Biochemist: Which surface of the bacterial flagellar basal-body rod protein FlgC does this 70-residue minibinder cover?

The target sequence is MDFMTAIDIGASALKAERTHLNVISMNLANAKTTRTVDGGPYRRKEVIFKETEVQSPFSKAMNSALDQEVKGVRVESVQNDRRPLKQVYEPGHPDANEEGYVSYPDINVVEEMTNMLQAMRAYEANVSTITTSKSMYSKALEIGR

The starting binder is DDDDDDESLERAIRMFVRIFRAAMDEDPSISVDEIAEILLEAALRMGFVPPEKADEMYEKLYNIFRKLRQ

This is the structural model for those sequences.
Amino acid sequence: MDFMTAIDIGASALKAERTHLNVISMNLANAKTTRTVDGGPYRRKEVIFKETEVQSPFSKAMNSALDQEVKGVRVESVQNDRRPLKQVYEPGHPDANEEGYVSYPDINVVEEMTNMLQAMRAYEANVSTITTSKSMYSKALEIGR
Amino acid sequence: DDDDDDESLERAIRMFVRIFRAAMDEDPSISVDEIAEILLEAALRMGFVPPEKADEMYEKLYNIFRKLRQ
């Protein structure tokens, strides 16, 4: 396998991670959104992944060095979650129906935050240098200790 | 170049404020520094924030979230 193929595989995995994190962030930011431009409440989005069967010298070296399996993945689709909307009795709400109920997205904030943490940990081997930057920042602040 | 980076930072900050407000509604005891760290890491991985602006972004998120907690 050539060098360009190894770069393309790594770029694909990073793109999948970015899409996944963006979708989770959108769910979190819209957890209380009862009306979108489409006219209805926000629907929780889910990402469907497909594992990529890619065996490269880079992938093999990374798996061995990490003592763990690093698989190629890509986003197959982003689609609405099947969860039914939450009905909440709020008759004064502008989006309440004739019976006084408002439809909310069925989004659990704790669950979505957990999904975000898990997604970031799953790709840590291909990760930005956030841990290094934060460590260097924390060290600079603590020099005077 | 700085203008494009500043607009990207502002969009990310607006999104993360909405996320923090939703998190506070669900759990008022949520740690400000933990959420700021998580969202900064996500912003870096999503490409919203260049690594050289990571410290600036953290300080902004922390200060904004701390004030919103009050």
């Amino acid at each position: 396998m050539d060098f360009m193929t190894a770069i393309d595989i790594g770029a694909s995995a990073l793109k999948a991670e970015r899409t996944h994190l963006n979708v989770i962030s959108m769910n979190l930011a819209n957890a209380k959104t009862t009306r979108t431009v489409d006219g209805g409440p926000y629907r929780r989005k889910e990402v469907i992944f497909k594992e990529t069967e890619v065996q490269s010298p880079f992938s093999k070296a990374m798996n061995s060095a990490l003592d763990q399996e690093v698989k190629g993945v890509r986003v197959e689709s982003v689609q609405n979650d099947r969860r039914p909307l939450k009905q909440v009795y709020e008759p004064g709400h502008p989006d309440a129906n004739e019976e006084g109920y408002v439809s909310y997205p069925d989004i659990n904030v704790v669950e979505e935050m957990t999904n975000m943490l898990q997604a970031m940990r799953a790709y840590e081997a291909n990760v930005s240098t956030i841990t290094t930057s934060k460590s260097m920042y924390s060290k600079a602040l603590e020099i005077g200790r | 170049d700085d203008d494009d980076d500043d607009e990207s930072l502002e969009r990310a900050i607006r999104m993360f404020v909405r996320i923090f407000r939703a998190a506070m509604d669900e759990d008022p005891s949520i740690s400000v520094d933990e959420i700021a760290e998580i969202l900064l890491e996500a912003a870096l991985r999503m490409g919203f924030v260049p690594p050289e602006k990571a410290d600036e972004m953290y300080e902004k998120l922390y200060n904004i979230f701390r004030k919103l907690r009050q």

Structural biologist: The binder's first two helices lie across a mostly helical surface, where methionines and leucines sit beside polar and charged side chains. All structures and outcomes here come from computational prediction, not measurement. Each design is compared with the parent, meaning the best sequence so far.

Biochemist: What does D to V at position 55 of the binder do?

Structural biologist: D55, on helix 3, has no stable contact with FlgC. The replacement is computed to be neutral, so the parent stays. Valine finds no partner either, and binder L39 loses its contact with target M116 at no evident cost.

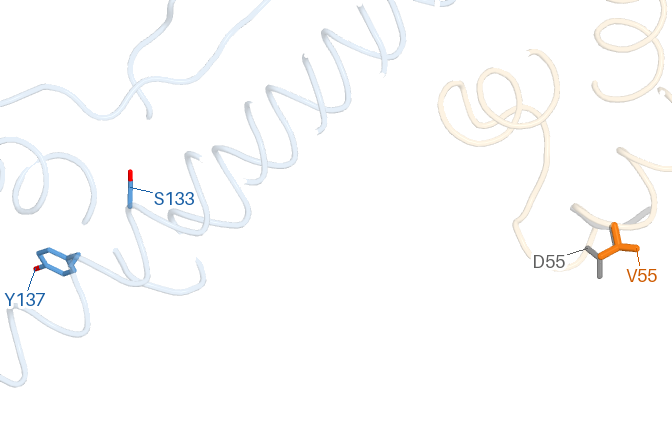
D to V at position 55, with the old side chain gray, the new one orange, and target S133 and Y137 blue. The close-ups each come from a single predicted structure, whose polar contacts are dashed; a bond that most other predictions lack is treated as absent in the text.

Biochemist: And E to Y at position 37, with D to I at position 55?

Structural biologist: Neither E37, on helix 2, nor D55 consistently touches the target. Together the replacements are computed to be unfavorable. No reliable binding arrangement emerges, and the contacts don't explain why.

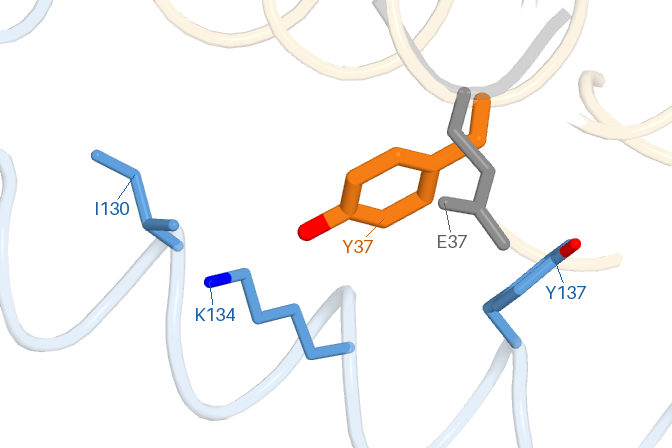
E to Y at position 37, with target I130, K134 and Y137.

Biochemist: What about R to K at position 18, plus R to Y at position 45?

Structural biologist: Binder R18, on helix 1, hydrogen-bonds to the target's N30, T33 and A29 backbone. Binder R45, on helix 2, lies against target L21 and M120 and forms a salt bridge with target E17. This pair is computed to be unfavorable, leaving the binder's placement uncertain. Lysine may not reproduce arginine's spread of hydrogen bonds, but either replacement could be responsible.

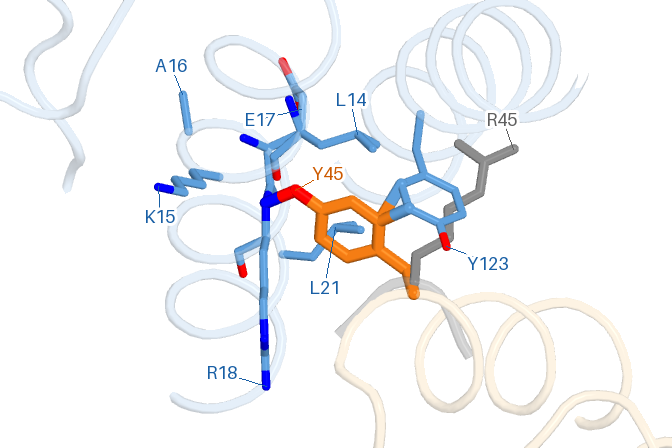
R to Y at position 45, with target E17, R18, L21 and Y123.

Biochemist: How does M to E at position 15 fare?

Structural biologist: M15, on helix 1, rests against target S25. Glutamate there is computed to be unfavorable, with no clear docking. A charge probably costs more to shield from water than methionine does.

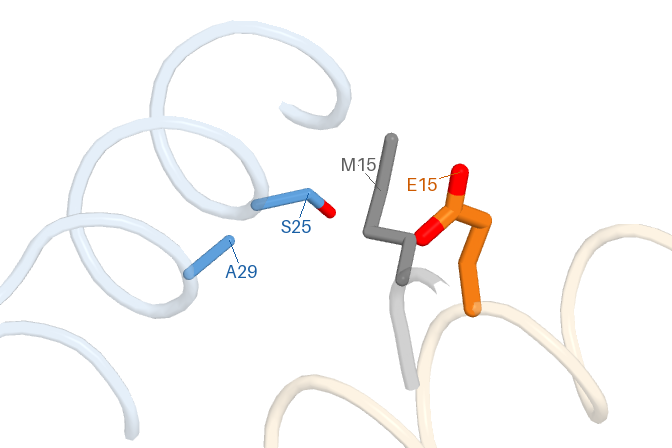
M to E at position 15, beside target S25 and A29.

Biochemist: What follows from L to A at position 39?

Structural biologist: L39 reaches from helix 2 to target M116. Shortening it is computed to be unfavorable, and the complex becomes ill-defined. That contact disappears harmlessly in the first design, so leucine's bulk may also support the binder's own helices.

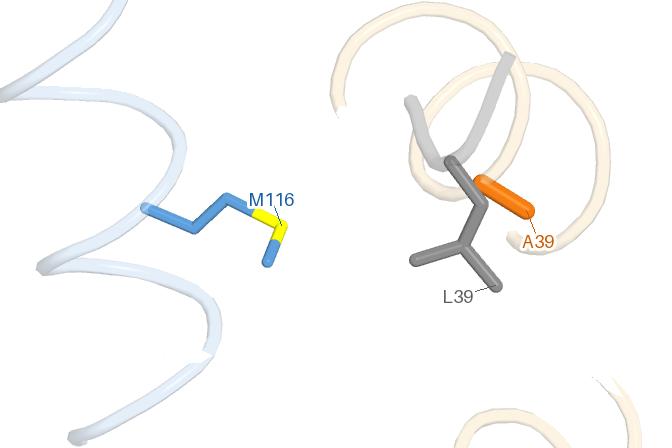
L to A at position 39, overlaid on the parent's pose with target M116.

Biochemist: And M to L at position 46?

Structural biologist: M46, on helix 2, sits against target L21 and N22. The design is computed to be unfavorable and lacks a dependable pose. Both side chains are hydrophobic, which suggests that shape matters: branched leucine may not fit where flexible methionine does.

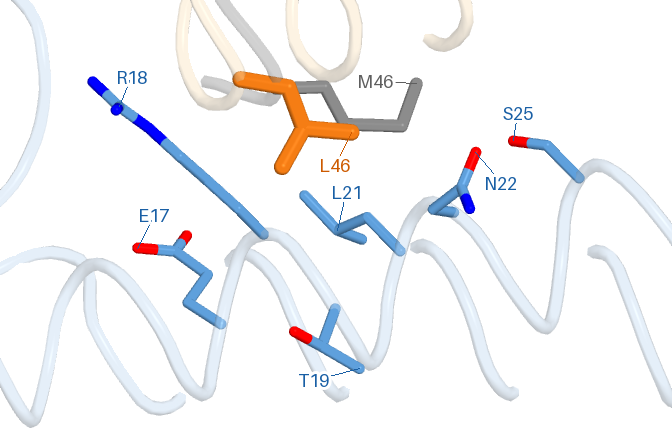
M to L at position 46, overlaid on the parent's pose near target L21, N22 and S25.

Biochemist: What happens with E to I at position 41?

Structural biologist: E41, also on helix 2, leans on target M120. Isoleucine is computed to be unfavorable, and no convincing complex results. Perhaps this spot suits a flexible side chain with an acidic tip, although the contact alone doesn't establish that.

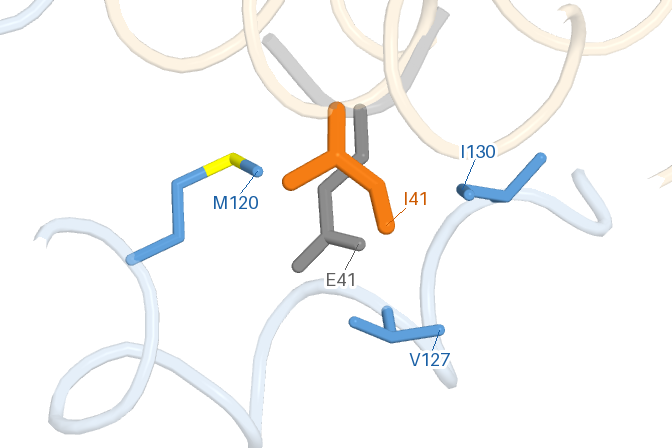
E to I at position 41, with target M120, V127 and I130.

Biochemist: How about I to F at position 19?

Structural biologist: I19, on helix 1, nestles among target S25, L28 and A29. This replacement is computed to be unfavorable. The binder has no well-defined placement, possibly because the ring is too large for such a close approach between helices.

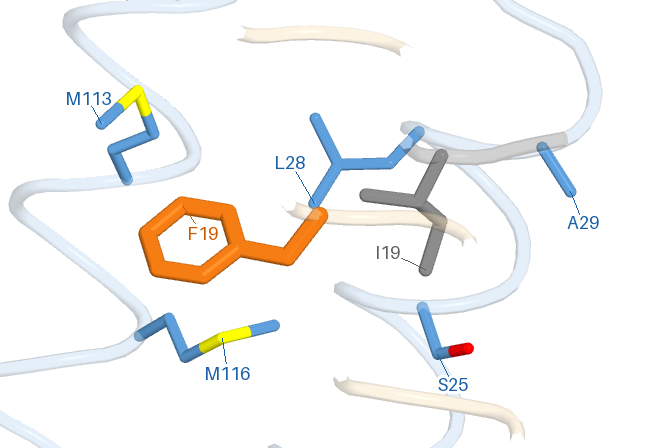
I to F at position 19, among target S25, L28 and A29.

Biochemist: Suppose A to M at position 23 comes with E to F at position 26?

Structural biologist: Both sit on helix 1, where A23 grazes target V109 and E26 rests against it. The combination is computed to be unfavorable, without a trustworthy pose. Two larger side chains may crowd that valine, though their effects can't be separated.

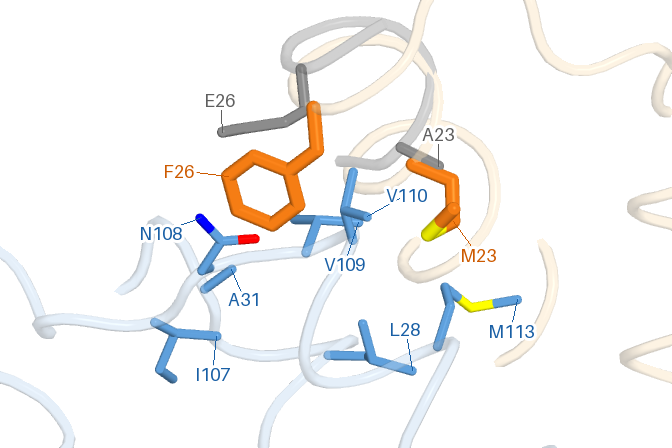
A to M at position 23 and E to F at position 26, overlaid on the parent's pose near target V109 and M113.

Biochemist: And A to L at position 22, with D to E at position 55?

Structural biologist: A22, on helix 1, lightly brushes target L28, A31 and V109, while D55 has no regular partner. The result is computed to be unfavorable, and the docking is uncertain. Leucine may lack room, but this design doesn't isolate it.

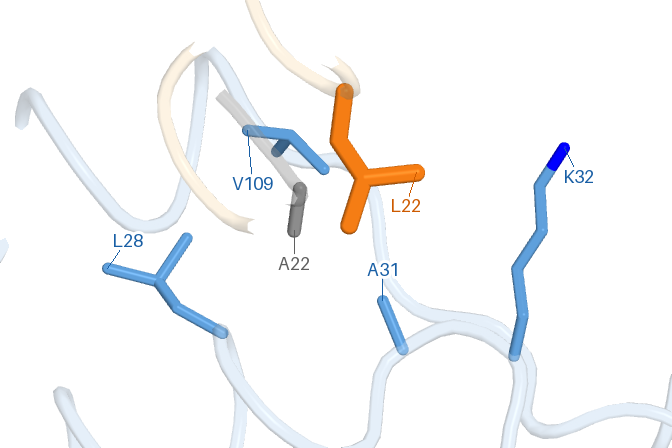
A to L at position 22, with target L28, A31, K32 and V109.

Biochemist: What of E to A at position 37, plus E to K at position 59?

Structural biologist: Neither E37 nor E59, on helix 3, holds a lasting target contact. Their replacement is computed to be neutral and isn't kept. The new residues don't engage FlgC either, which may explain the tolerance, although binder L39 again slips off target M116.

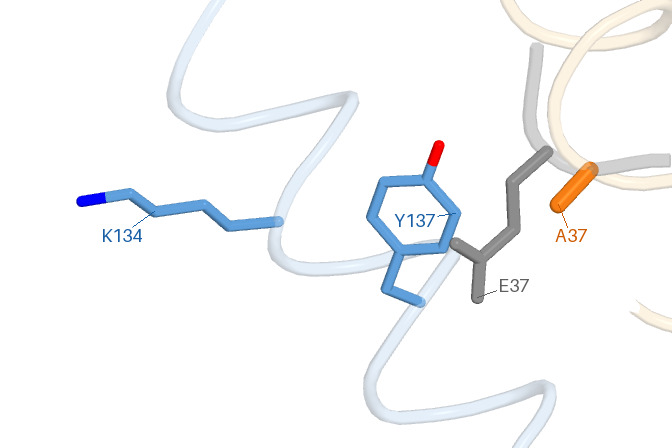
E to A at position 37, with target K134 and Y137.

Biochemist: What does F to Q at position 48 do?

Structural biologist: F48, in a binder loop, only skims target N22. Glutamine is computed to be favorable, and this design becomes the parent. Q48 touches that asparagine just as lightly, but binder M15, E26 and L39 gain contacts with target A29, N108 and M113, respectively. Binder I19 leaves target S25, and L39 leaves target M116. The benefit may be indirect, with a polar loop residue letting the helices settle differently.

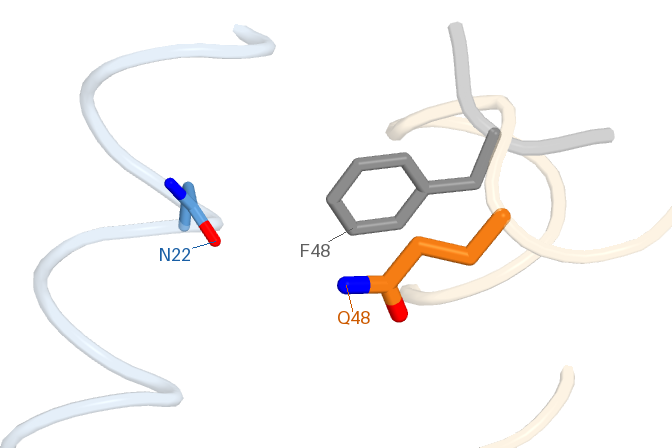
F to Q at position 48, beside target N22.

Biochemist: On that parent, what about R to E at position 45?

Structural biologist: R45 here lies against target L21 and M120, with a backbone hydrogen bond to target R18. The charge reversal is computed to be strongly unfavorable, and no reliable pose remains. Glutamate likely offers too little nonpolar surface while bringing negative charge near target E17 and E124.

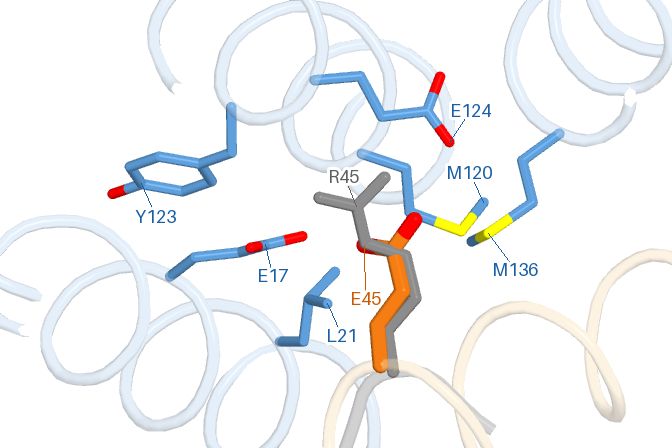
R to E at position 45, with target E17, L21, M120 and E124.

Biochemist: And A to K at position 22, with E to F at position 26?

Structural biologist: A22 just reaches target A31, K32 and V109. E26 contacts target N108 and V109 and hydrogen-bonds to the backbone of target V109 and V110. This pairing is computed to be strongly unfavorable, with the binder's position unresolved. Phenylalanine's side chain can't make those bonds and lysine may be crowded, so either could contribute.

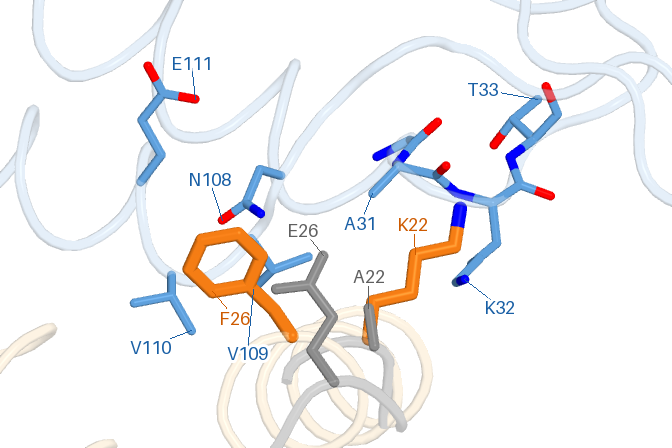
A to K at position 22 and E to F at position 26, overlaid on the parent's pose near target K32, V109 and V110.

Biochemist: How do A to V at position 23 and E to K at position 41 fare together?

Structural biologist: A23 has a glancing contact with target V109, and E41 lies against target M120 and M136. The net effect is computed to be neutral, so the parent stands. V23 packs against target V109 and M113, whereas K41 hardly reaches target M120. A gain and a loss may cancel, though contacts also shift elsewhere.

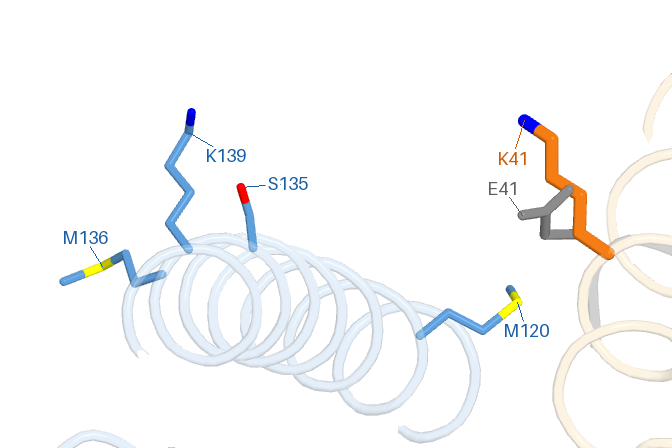
E to K at position 41, with target M120, M136 and K139.

Biochemist: And A to V at position 23 alone?

Structural biologist: Again the alanine only grazes target V109. By itself, valine is computed to be favorable, and it joins Q48 in the parent. It meets target V109 and M113, probably filling a small hydrophobic gap. Binder I19 regains target S25, while binder M15 and E26 give up some contacts. The comparison suggests that K41 offsets this benefit in the previous design.

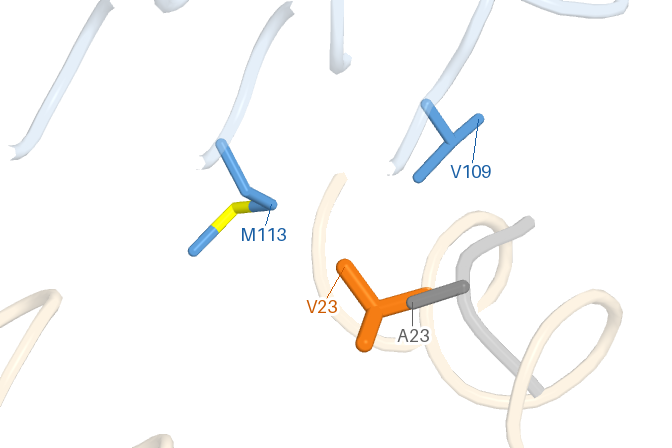
A to V at position 23, beside target V109 and M113.

Biochemist: What comes of E to L at position 26?

Structural biologist: E26 now rests on target V109. Leucine in its place is computed to be strongly unfavorable and yields no credible docking. Both designs containing F26 also lose ground, so this site seems to prefer a polar group, perhaps because target backbone lies within hydrogen-bonding reach.

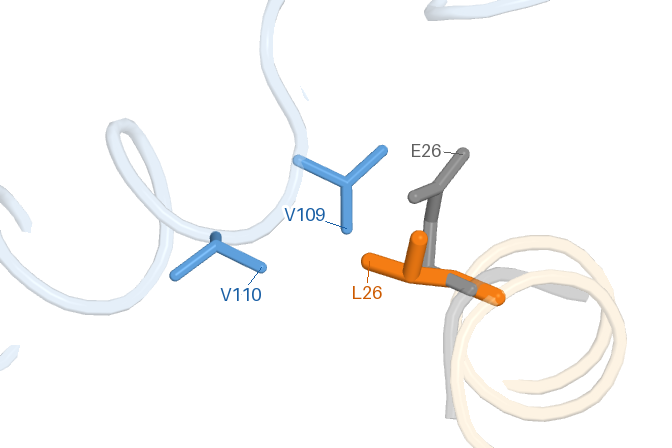
E to L at position 26, overlaid on the parent's pose with target V109 and V110.

Biochemist: How about R to G at position 45?

Structural biologist: In this parent, R45 contacts target L21 and M120, forms a salt bridge with target E124, and makes backbone-mediated hydrogen bonds with target R18 and M120. Removing the side chain is computed to be strongly unfavorable. The pose is uncertain, plausibly because glycine both empties the site and loosens the helix.

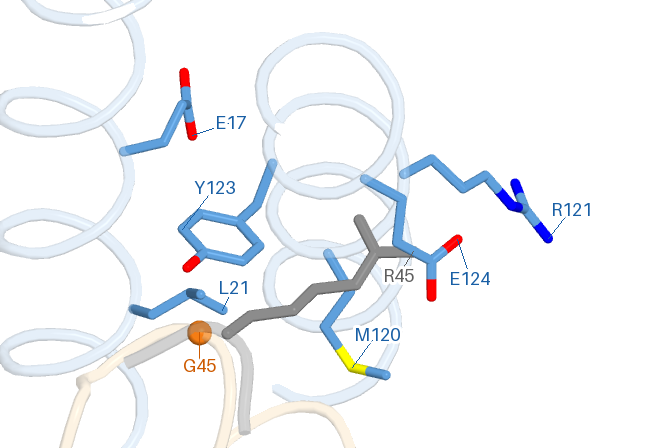
R to G at position 45, with target L21, M120 and E124.

Biochemist: And F to A at position 16, with R to M at position 45?

Structural biologist: F16, on helix 1, has no persistent target contact, while R45 has the packing and polar bonds just described. This design is computed to be strongly favorable, and both replacements are kept. M45 retains the backbone hydrogen bond to target R18 and lies against target L21, M120, Y123 and E124. Binder I38 and A42 close onto target M120 as binder E41 leaves it. Long, nonpolar packing may matter more here than the salt bridge, but A16 could share the credit.

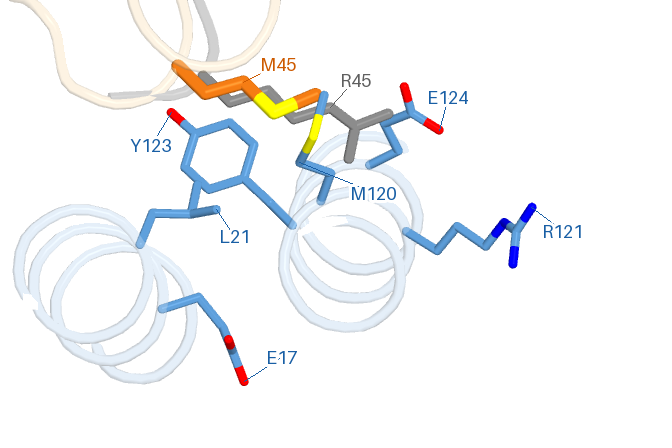
R to M at position 45, with target L21, M120, Y123 and E124.

Biochemist: Which design is best overall?

Structural biologist: That last one, combining F to A at position 16, A to V at position 23, R to M at position 45 and F to Q at position 48. It is computed to be far more favorable than the start, with a confidently predicted interface.

Its sequence is DDDDDDESLERAIRMAVRIFRAVMDEDPSISVDEIAEILLEAALMMGQVPPEKADEMYEKLYNIFRKLRQ

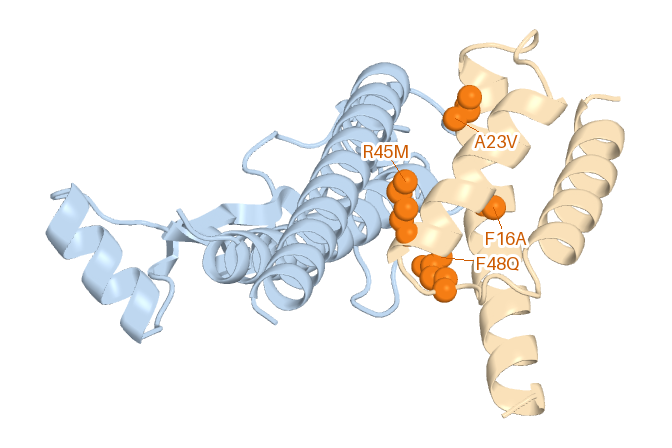
The final complex, with the target pale blue, the binder pale orange, and side chains that differ from the start as orange spheres.

Biochemist: So what does FlgC want from a binder?

Structural biologist: The predictions favor closely fitted hydrophobic side chains with a few polar partners. On binder helix 1, M15 and I19 cover the target patch of S25, L28 and A29, while binder R18 supplies hydrogen bonds. Near target V109, the preferred binder residues are a small alanine at 22, a compact valine at 23 and a glutamate at 26.

On helix 2, binder I38, L39 and A42 cover target M116, L117 and M120, and flexible methionines at 45 and 46 flank target L21. Glutamine suits the binder loop at 48, and glutamate does better than isoleucine or lysine at 41. Support for binder M45 comes only in company with A16.

In the binder, the predictions argue against acidic residues at 15 or 45, drastic shortening at 39 or 45, an aromatic ring at 19, and leucine at 26 or 46. Added hydrophobicity appears to help only where its size and shape fit the surface.